Q: The target is a RidA family protein from Actinomycetes: MTTDFSHPAGLLDQKDYWPVAVGTGSRVVTLAGQVGVSAAGAVEAADLAGQIHSALRNVATGVRGAGGDVHDIARLTFYVVGWTPDLAEVLFEGVARAQAGEGYPSPMPPLTLIGVQALWSPELLVEIEAIAVLD
The starting binder is a nanobody: QVKLEESGGGLVQAGRSLRLSCAASEHLDSLAVIGWFRQAPGKERESVAVIIISSDFTSYADSVKGRFTISRDNAKKTLYLQMNSLKPEDTAVYYCAAAKKDSNRGSSWGQGTQVTVSS

Computed backbone of the complex, before any changes:
Amino acid sequence: MTTDFSHPAGLLDQKDYWPVAVGTGSRVVTLAGQVGVSAAGAVEAADLAGQIHSALRNVATGVRGAGGDVHDIARLTFYVVGWTPDLAEVLFEGVARAQAGEGYPSPMPPLTLIGVQALWSPELLVEIEAIAVLD
Amino acid sequence: QVKLEESGGGLVQAGRSLRLSCAASEHLDSLAVIGWFRQAPGKERESVAVIIISSDFTSYADSVKGRFTISRDNAKKTLYLQMNSLKPEDTAVYYCAAAKKDSNRGSSWGQGTQVTVSS
């Protein structure tokens, strides 16, 4: 099974994530949105960078439970409470922790970030969903 | 995969300092990120500090900001963690971890080094 990343001509040249991924395989894995909580439901960090890392760890756990790993992820979607562009450095901190800690690729798989008004509980700052492709 | 080996752990009194080292088998410029993680007994492994290699940007966990400093020596292929004003809460096994540039092969981990901070 192979996930091939590319920057086709004509798309904006982003250095932080690949715009295109082609997953080759017979199974599509989708995950419920993951938030920065432990398996017992406790919020693992009060700050956004820590919650991003925790949520990405939970995404990795979900993909591994389905028989894959982070290199099989073809798409990520970030929902961030109260997003403003000056939070970009905080986003990069959380992502870097997950790249080092969970082995996420650098650059990241294709991803979308959308600011939202609220998540399920007021202490949650981010929710992340993923799609992976497996053999 | 890059091989990583930590050293410099030990028993230290609260308020004192300790410096950890992580020797890498490859030039650090071949990496996308490298950093320190720790795991206390009964807790999840957590990020302590990371360097994004391409930009030399450093990030710290809130609990260690102002006390810990991550740095590197490219000539020696070595990552450092200077830990000042140590607290009993810093007691953990400390791990070095890294991911290579343009790699879909996951991260590499050292074996860990124990840091114990006595009150």
How does it sit?

A: The structures and all changes in binding are computed, not measured. Numbering runs sequentially along each chain, without an antibody scheme. The nanobody lies mainly against a target helix. Its CDR2 meets target E89, E93, A96 and R97, while its V33, F37 and W109 cover the stretch from A96 to G101. CDR3 reaches target H71 and the loop at S106.

Q: What does D102->Y do in the binder's CDR3?

A: Predicted affinity decreases sharply. Aspartate shares a backbone hydrogen bond with target S106, but the tyrosine variant cannot be placed reliably, so the contacts offer no explanation.

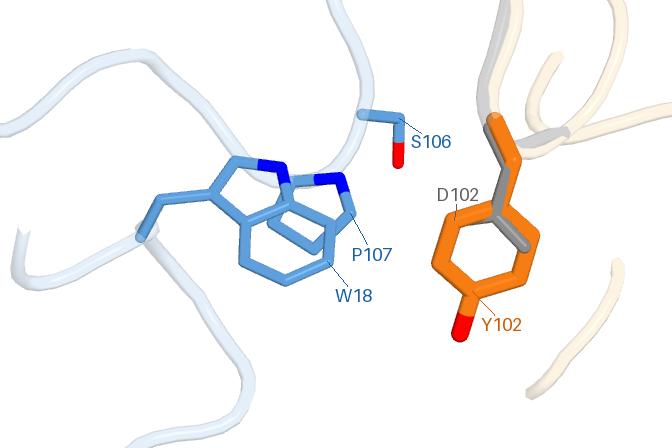
D102->Y beside target W18, S106 and P107, with the old side chain gray, the new orange and target residues blue. Dashes in these pictures mark polar contacts in a single prediction; the text goes by what most predictions agree on, which may be fewer bonds.

Q: And S54->D, in CDR2?

A: It is predicted to be beneficial, and this variant becomes the incumbent, the design on which further substitutions are made. Neither residue touches the target consistently, leaving the gain unexplained.

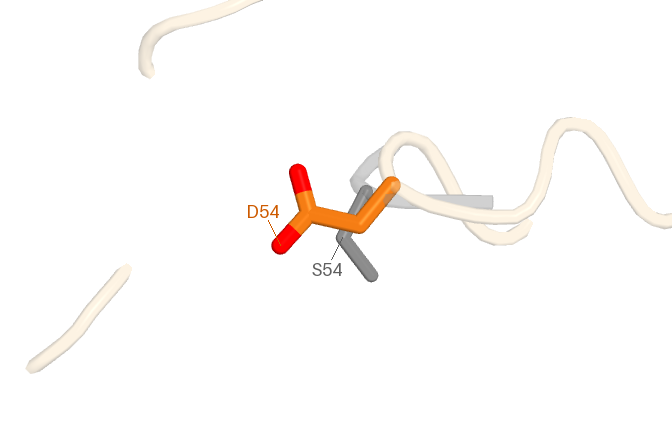
S54->D, with no target residue near enough to draw.

Q: What about S59->N, also in CDR2?

A: This variant is much less likely to bind, by the model. Serine hydrogen-bonds to target E93 and R97, whereas asparagine yields no dependable binding mode. Its longer amide may not fit where the small hydroxyl does.

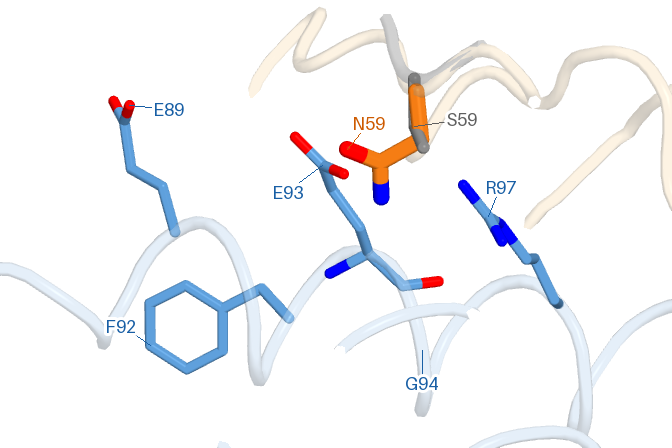
S59->N, overlaid on the earlier pose, near target E93 and R97.

Q: How does G106->P fare in CDR3?

A: It is far inferior by the score. Both residues only graze target G103, but neighbouring binder S107 loses its packing against target A100 and gains a hydrogen bond to the G103 backbone. Rigid proline may distort the loop.

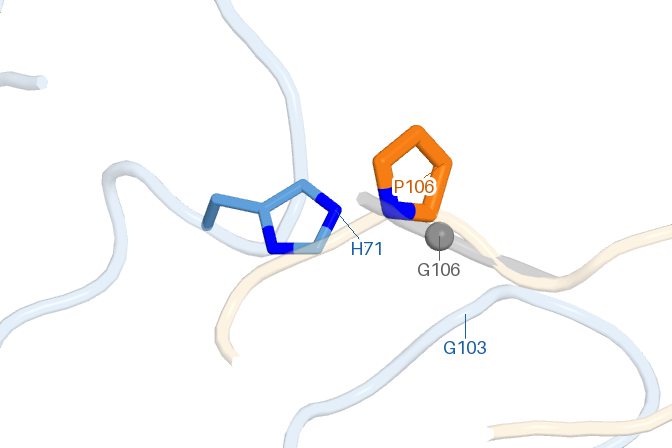
G106->P near target H71 and G103.

Q: What happens with V33->T, in CDR1?

A: Predicted affinity decreases. Valine rests against target A96, Q99 and A100; threonine loses A96, although CDR3 gains hydrogen bonds to target H71 and Q99. A hydroxyl probably suits this alanine-rich surface less than a methyl does.

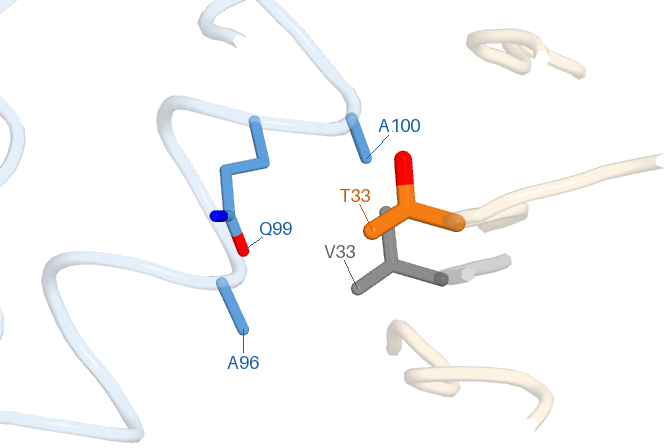
V33->T beside target A96, Q99 and A100.

Q: And S59->A?

A: A much weaker binder is expected. Alanine still touches target E93 but cannot hydrogen-bond to it or to R97. Together with the asparagine result, this suggests that both serine's hydroxyl and its size matter.

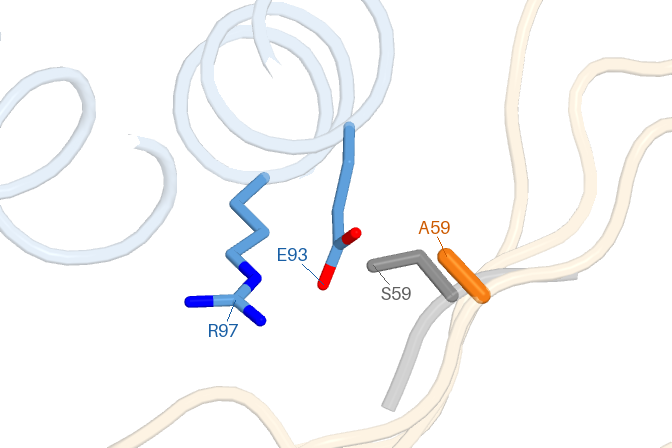
S59->A beside target E93 and R97.

Q: What about V50->Y/I52->L/N104->L, across CDR2 and CDR3?

A: The combination is predicted to be strongly deleterious. In the incumbent, V50 meets target R97, I52 meets F92 and A96, and N104 meets H71. The variant has no trustworthy placement, and no single substitution can be blamed.

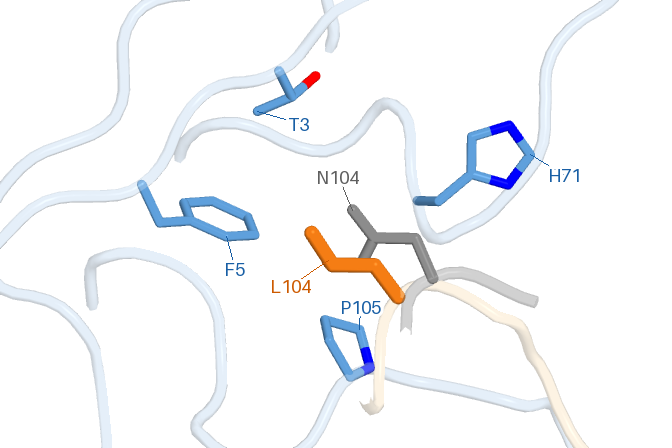
N104->L, overlaid on the earlier pose, near target F5, H71 and P105.

Q: What does F57->W do in CDR2?

A: It is predicted to be neutral, so the incumbent stays. Phenylalanine lies against target E89 and E93. Tryptophan keeps the first contact and trades the second for a hydrogen bond to E93, apparently an even exchange.

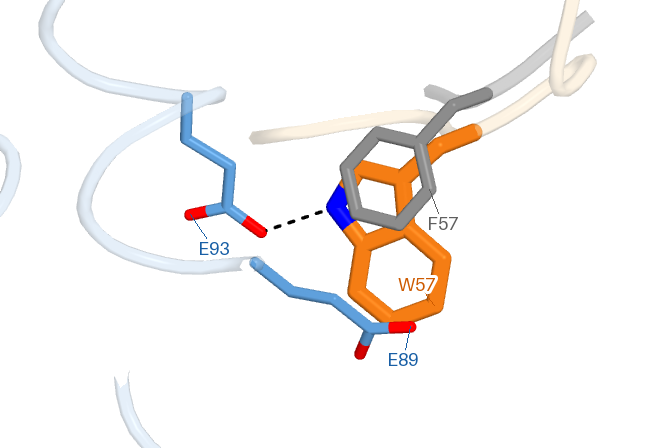
F57->W beside target E89 and E93.

Q: And F57->I?

A: Predicted affinity increases greatly, making this the incumbent. Isoleucine keeps target E89 and releases E93, while binder A99 gains contact with target Q99. A smaller hydrophobic side chain may let the nanobody settle better against the helix than either aromatic does.

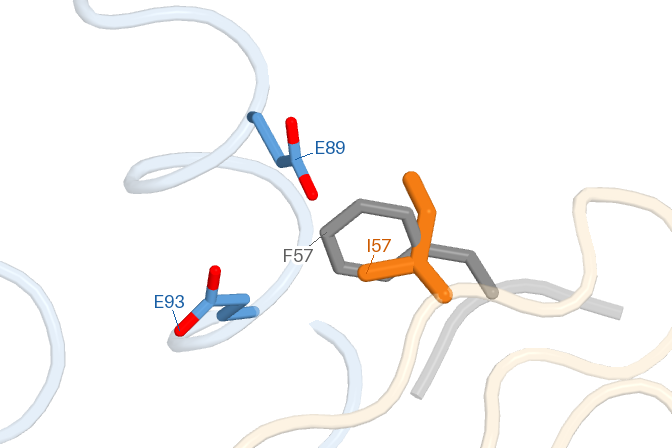
F57->I beside target E89 and E93.

Q: How does I52->V compare?

A: It is expected to be a weaker binder. Isoleucine reaches target F92 and A96, whereas valine, one carbon shorter, only brushes A96. Binder A99 also loses target Q99, so looser packing is a plausible cause.

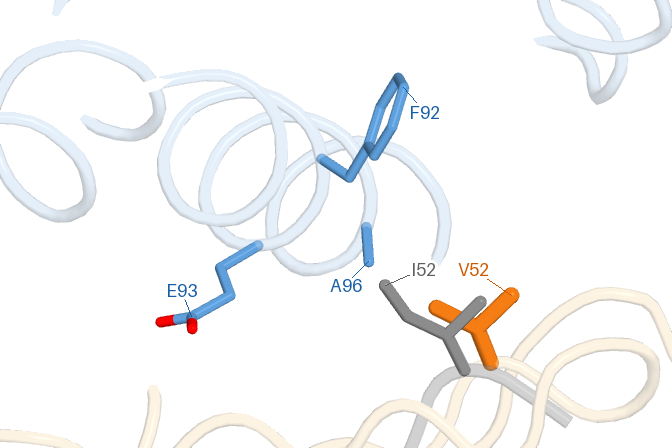
I52->V near target F92, E93 and A96.

Q: What about D56->G/A99->V/D102->Y?

A: This variant is superior by the score and becomes the incumbent. Binder position 56, in CDR2, makes no lasting contact either way, and in CDR3, V99 meets target Q99 as alanine does. Y102 keeps the backbone hydrogen bond to target S106 and adds contacts with W18 and P107, whose rings suit an aromatic partner. Yet tyrosine alone is predicted to be strongly deleterious in the starting design, so context seems to matter, and the credit goes to the combination.

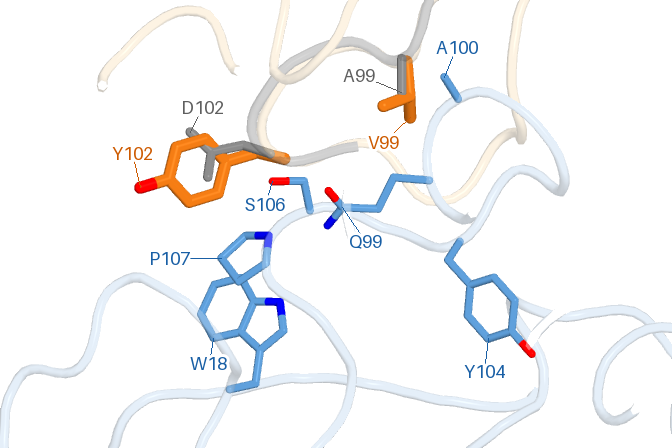
D102->Y and A99->V near target W18, Q99, S106 and P107.

Q: What does S107->T do in CDR3?

A: Predicted affinity is about unchanged, and serine stays. Threonine retains serine's packing and hydrogen bond at target A100 and adds bonds to the backbone of Q99 and G103. Binder V50 and N104 lose target R97 and H71, respectively, perhaps offsetting that.

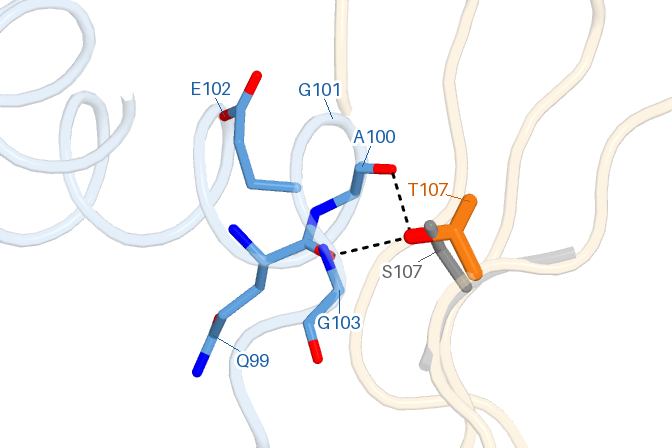
S107->T near target Q99, A100 and G103.

Q: And I52->S/S59->D/Y102->K?

A: Binding is less likely, by the model. Binder S52 hydrogen-bonds to target E93 instead of covering F92 and A96. Binder D59 replaces serine's hydrogen bonds with a salt bridge to R97. Binder K102 leaves target W18, S106 and P107 for a backbone hydrogen bond with E89, suggesting a shifted pose. The new polar contacts may not repay the lost packing.

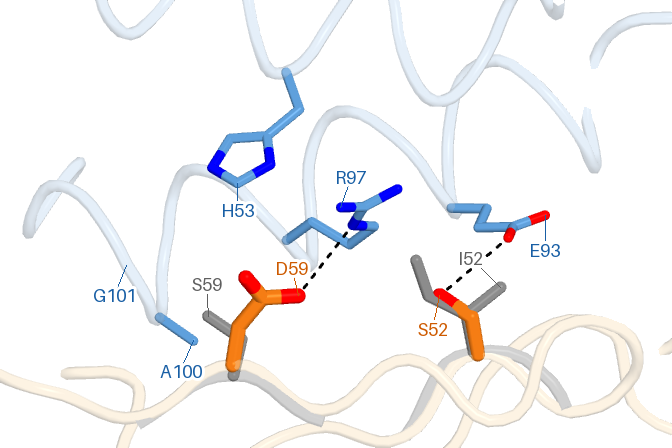
S59->D and I52->S near target E93 and R97, with the old binder overlaid on the new pose.

Q: How does V99->Q/G106->T/S107->V fare?

A: Predicted affinity decreases steeply. The incumbent's residues touch target Q99, G103 (lightly) and A100, respectively, while the variant finds no convincing arrangement. Valine lacks serine's hydroxyl and threonine restricts the backbone more than glycine, but the three effects cannot be separated.

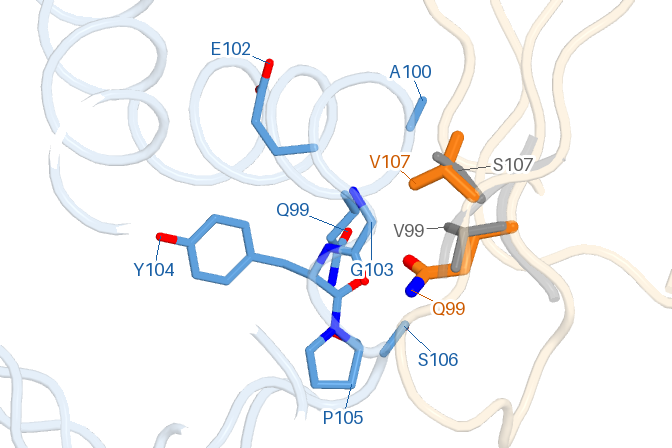
S107->V and V99->Q, overlaid on the earlier pose, near target Q99, A100 and G103.

Q: What about G56->D/I57->S/G106->P?

A: This is expected to be a far weaker binder. Binder position 56 still has no stable contact, S57 loses isoleucine's contact with target E89, and P106 skims target G103 as glycine does. Lost packing may contribute, as may proline, which is also unfavorable alone.

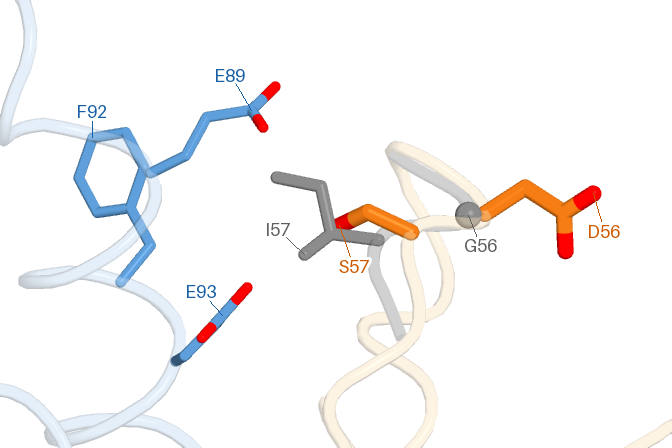
I57->S and G56->D near target E89, F92 and E93.

Q: What does I52->V do in the present incumbent?

A: Here it is predicted to be neutral, and isoleucine stays. Valine again loses target F92 and scarcely reaches A96, but binder I57 now meets F92 and V50 meets A96. These neighbours may compensate in this background.

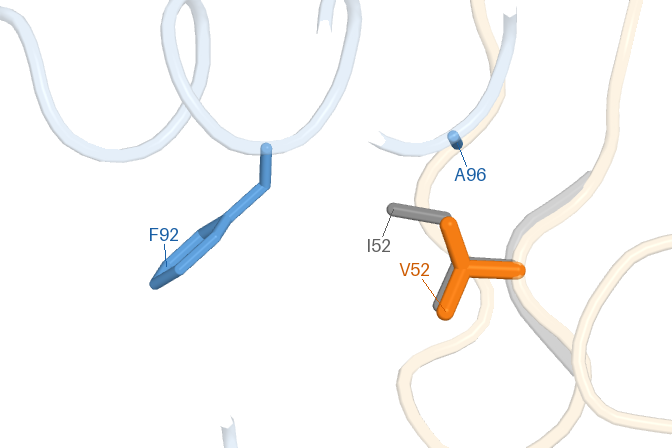
I52->V beside target F92 and A96.

Q: And R105->K, in CDR3?

A: It is roughly level by the score and is not kept. Both side chains are positive, and neither engages the target steadily. Nearby, binder S107 trades packing at target A100 for hydrogen bonds to the Q99 and G103 backbone, while binder N104 loses H71.

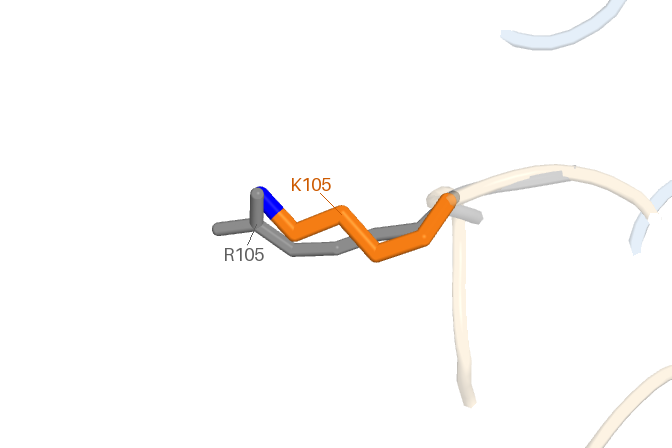
R105->K, with no target residue near enough to draw.

Q: What happens with V99->L?

A: Binding is about equally likely, by the model, so valine stays. Leucine keeps target Q99 and extends to G103, P105 and S106. However, binder V33, R45 and N104 lose their respective contacts with target A100, R57 and H71, which may cancel the gain.

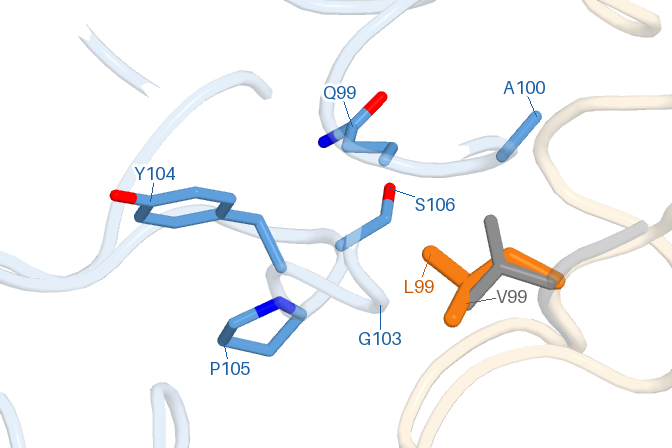
V99->L near target Q99, G103, P105 and S106.

Q: Which design is best overall?

A: The one carrying S54->D/D56->G/F57->I/A99->V/D102->Y: QVKLEESGGGLVQAGRSLRLSCAASEHLDSLAVIGWFRQAPGKERESVAVIIIDSGITSYADSVKGRFTISRDNAKKTLYLQMNSLKPEDTAVYYCAAVKKYSNRGSSWGQGTQVTVSS
It is expected to be a much stronger binder than the starting design, and its interface is predicted with confidence.

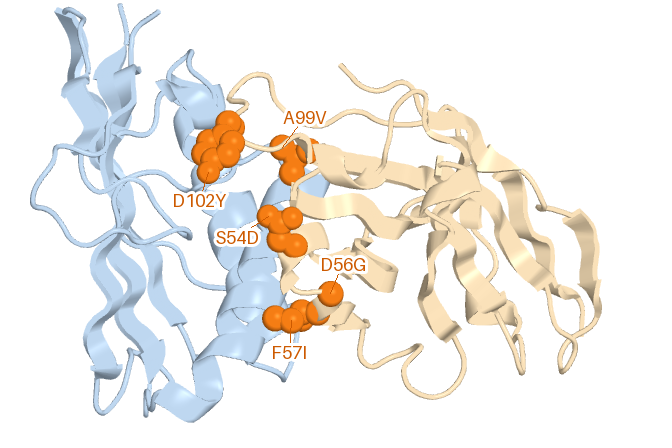
The final complex, with the target pale blue, the binder pale orange and substituted side chains as orange spheres.

Q: What does this target want from a binder?

A: The predictions favor a close, largely nonpolar fit along its helix. Binder V33 covers target A96, Q99 and A100, I52 covers F92 and A96, and framework F37 and W109 meet G101. At binder position 57, facing target E89, isoleucine is preferred to an aromatic, while position 99 accepts valine or leucine.

They also favor small hydroxyl side chains on the binder: serine at 59 for target E93 and R97, and serine or threonine at 107 for the A100 backbone. Binder Y102 against target W18 and P107 is supported only in combination, and binder D54 helps without an evident contact.

Avoid alanine or asparagine at binder position 59, threonine at 33 and proline at 106. Extra contacts alone need not raise predicted affinity, especially when others are lost elsewhere.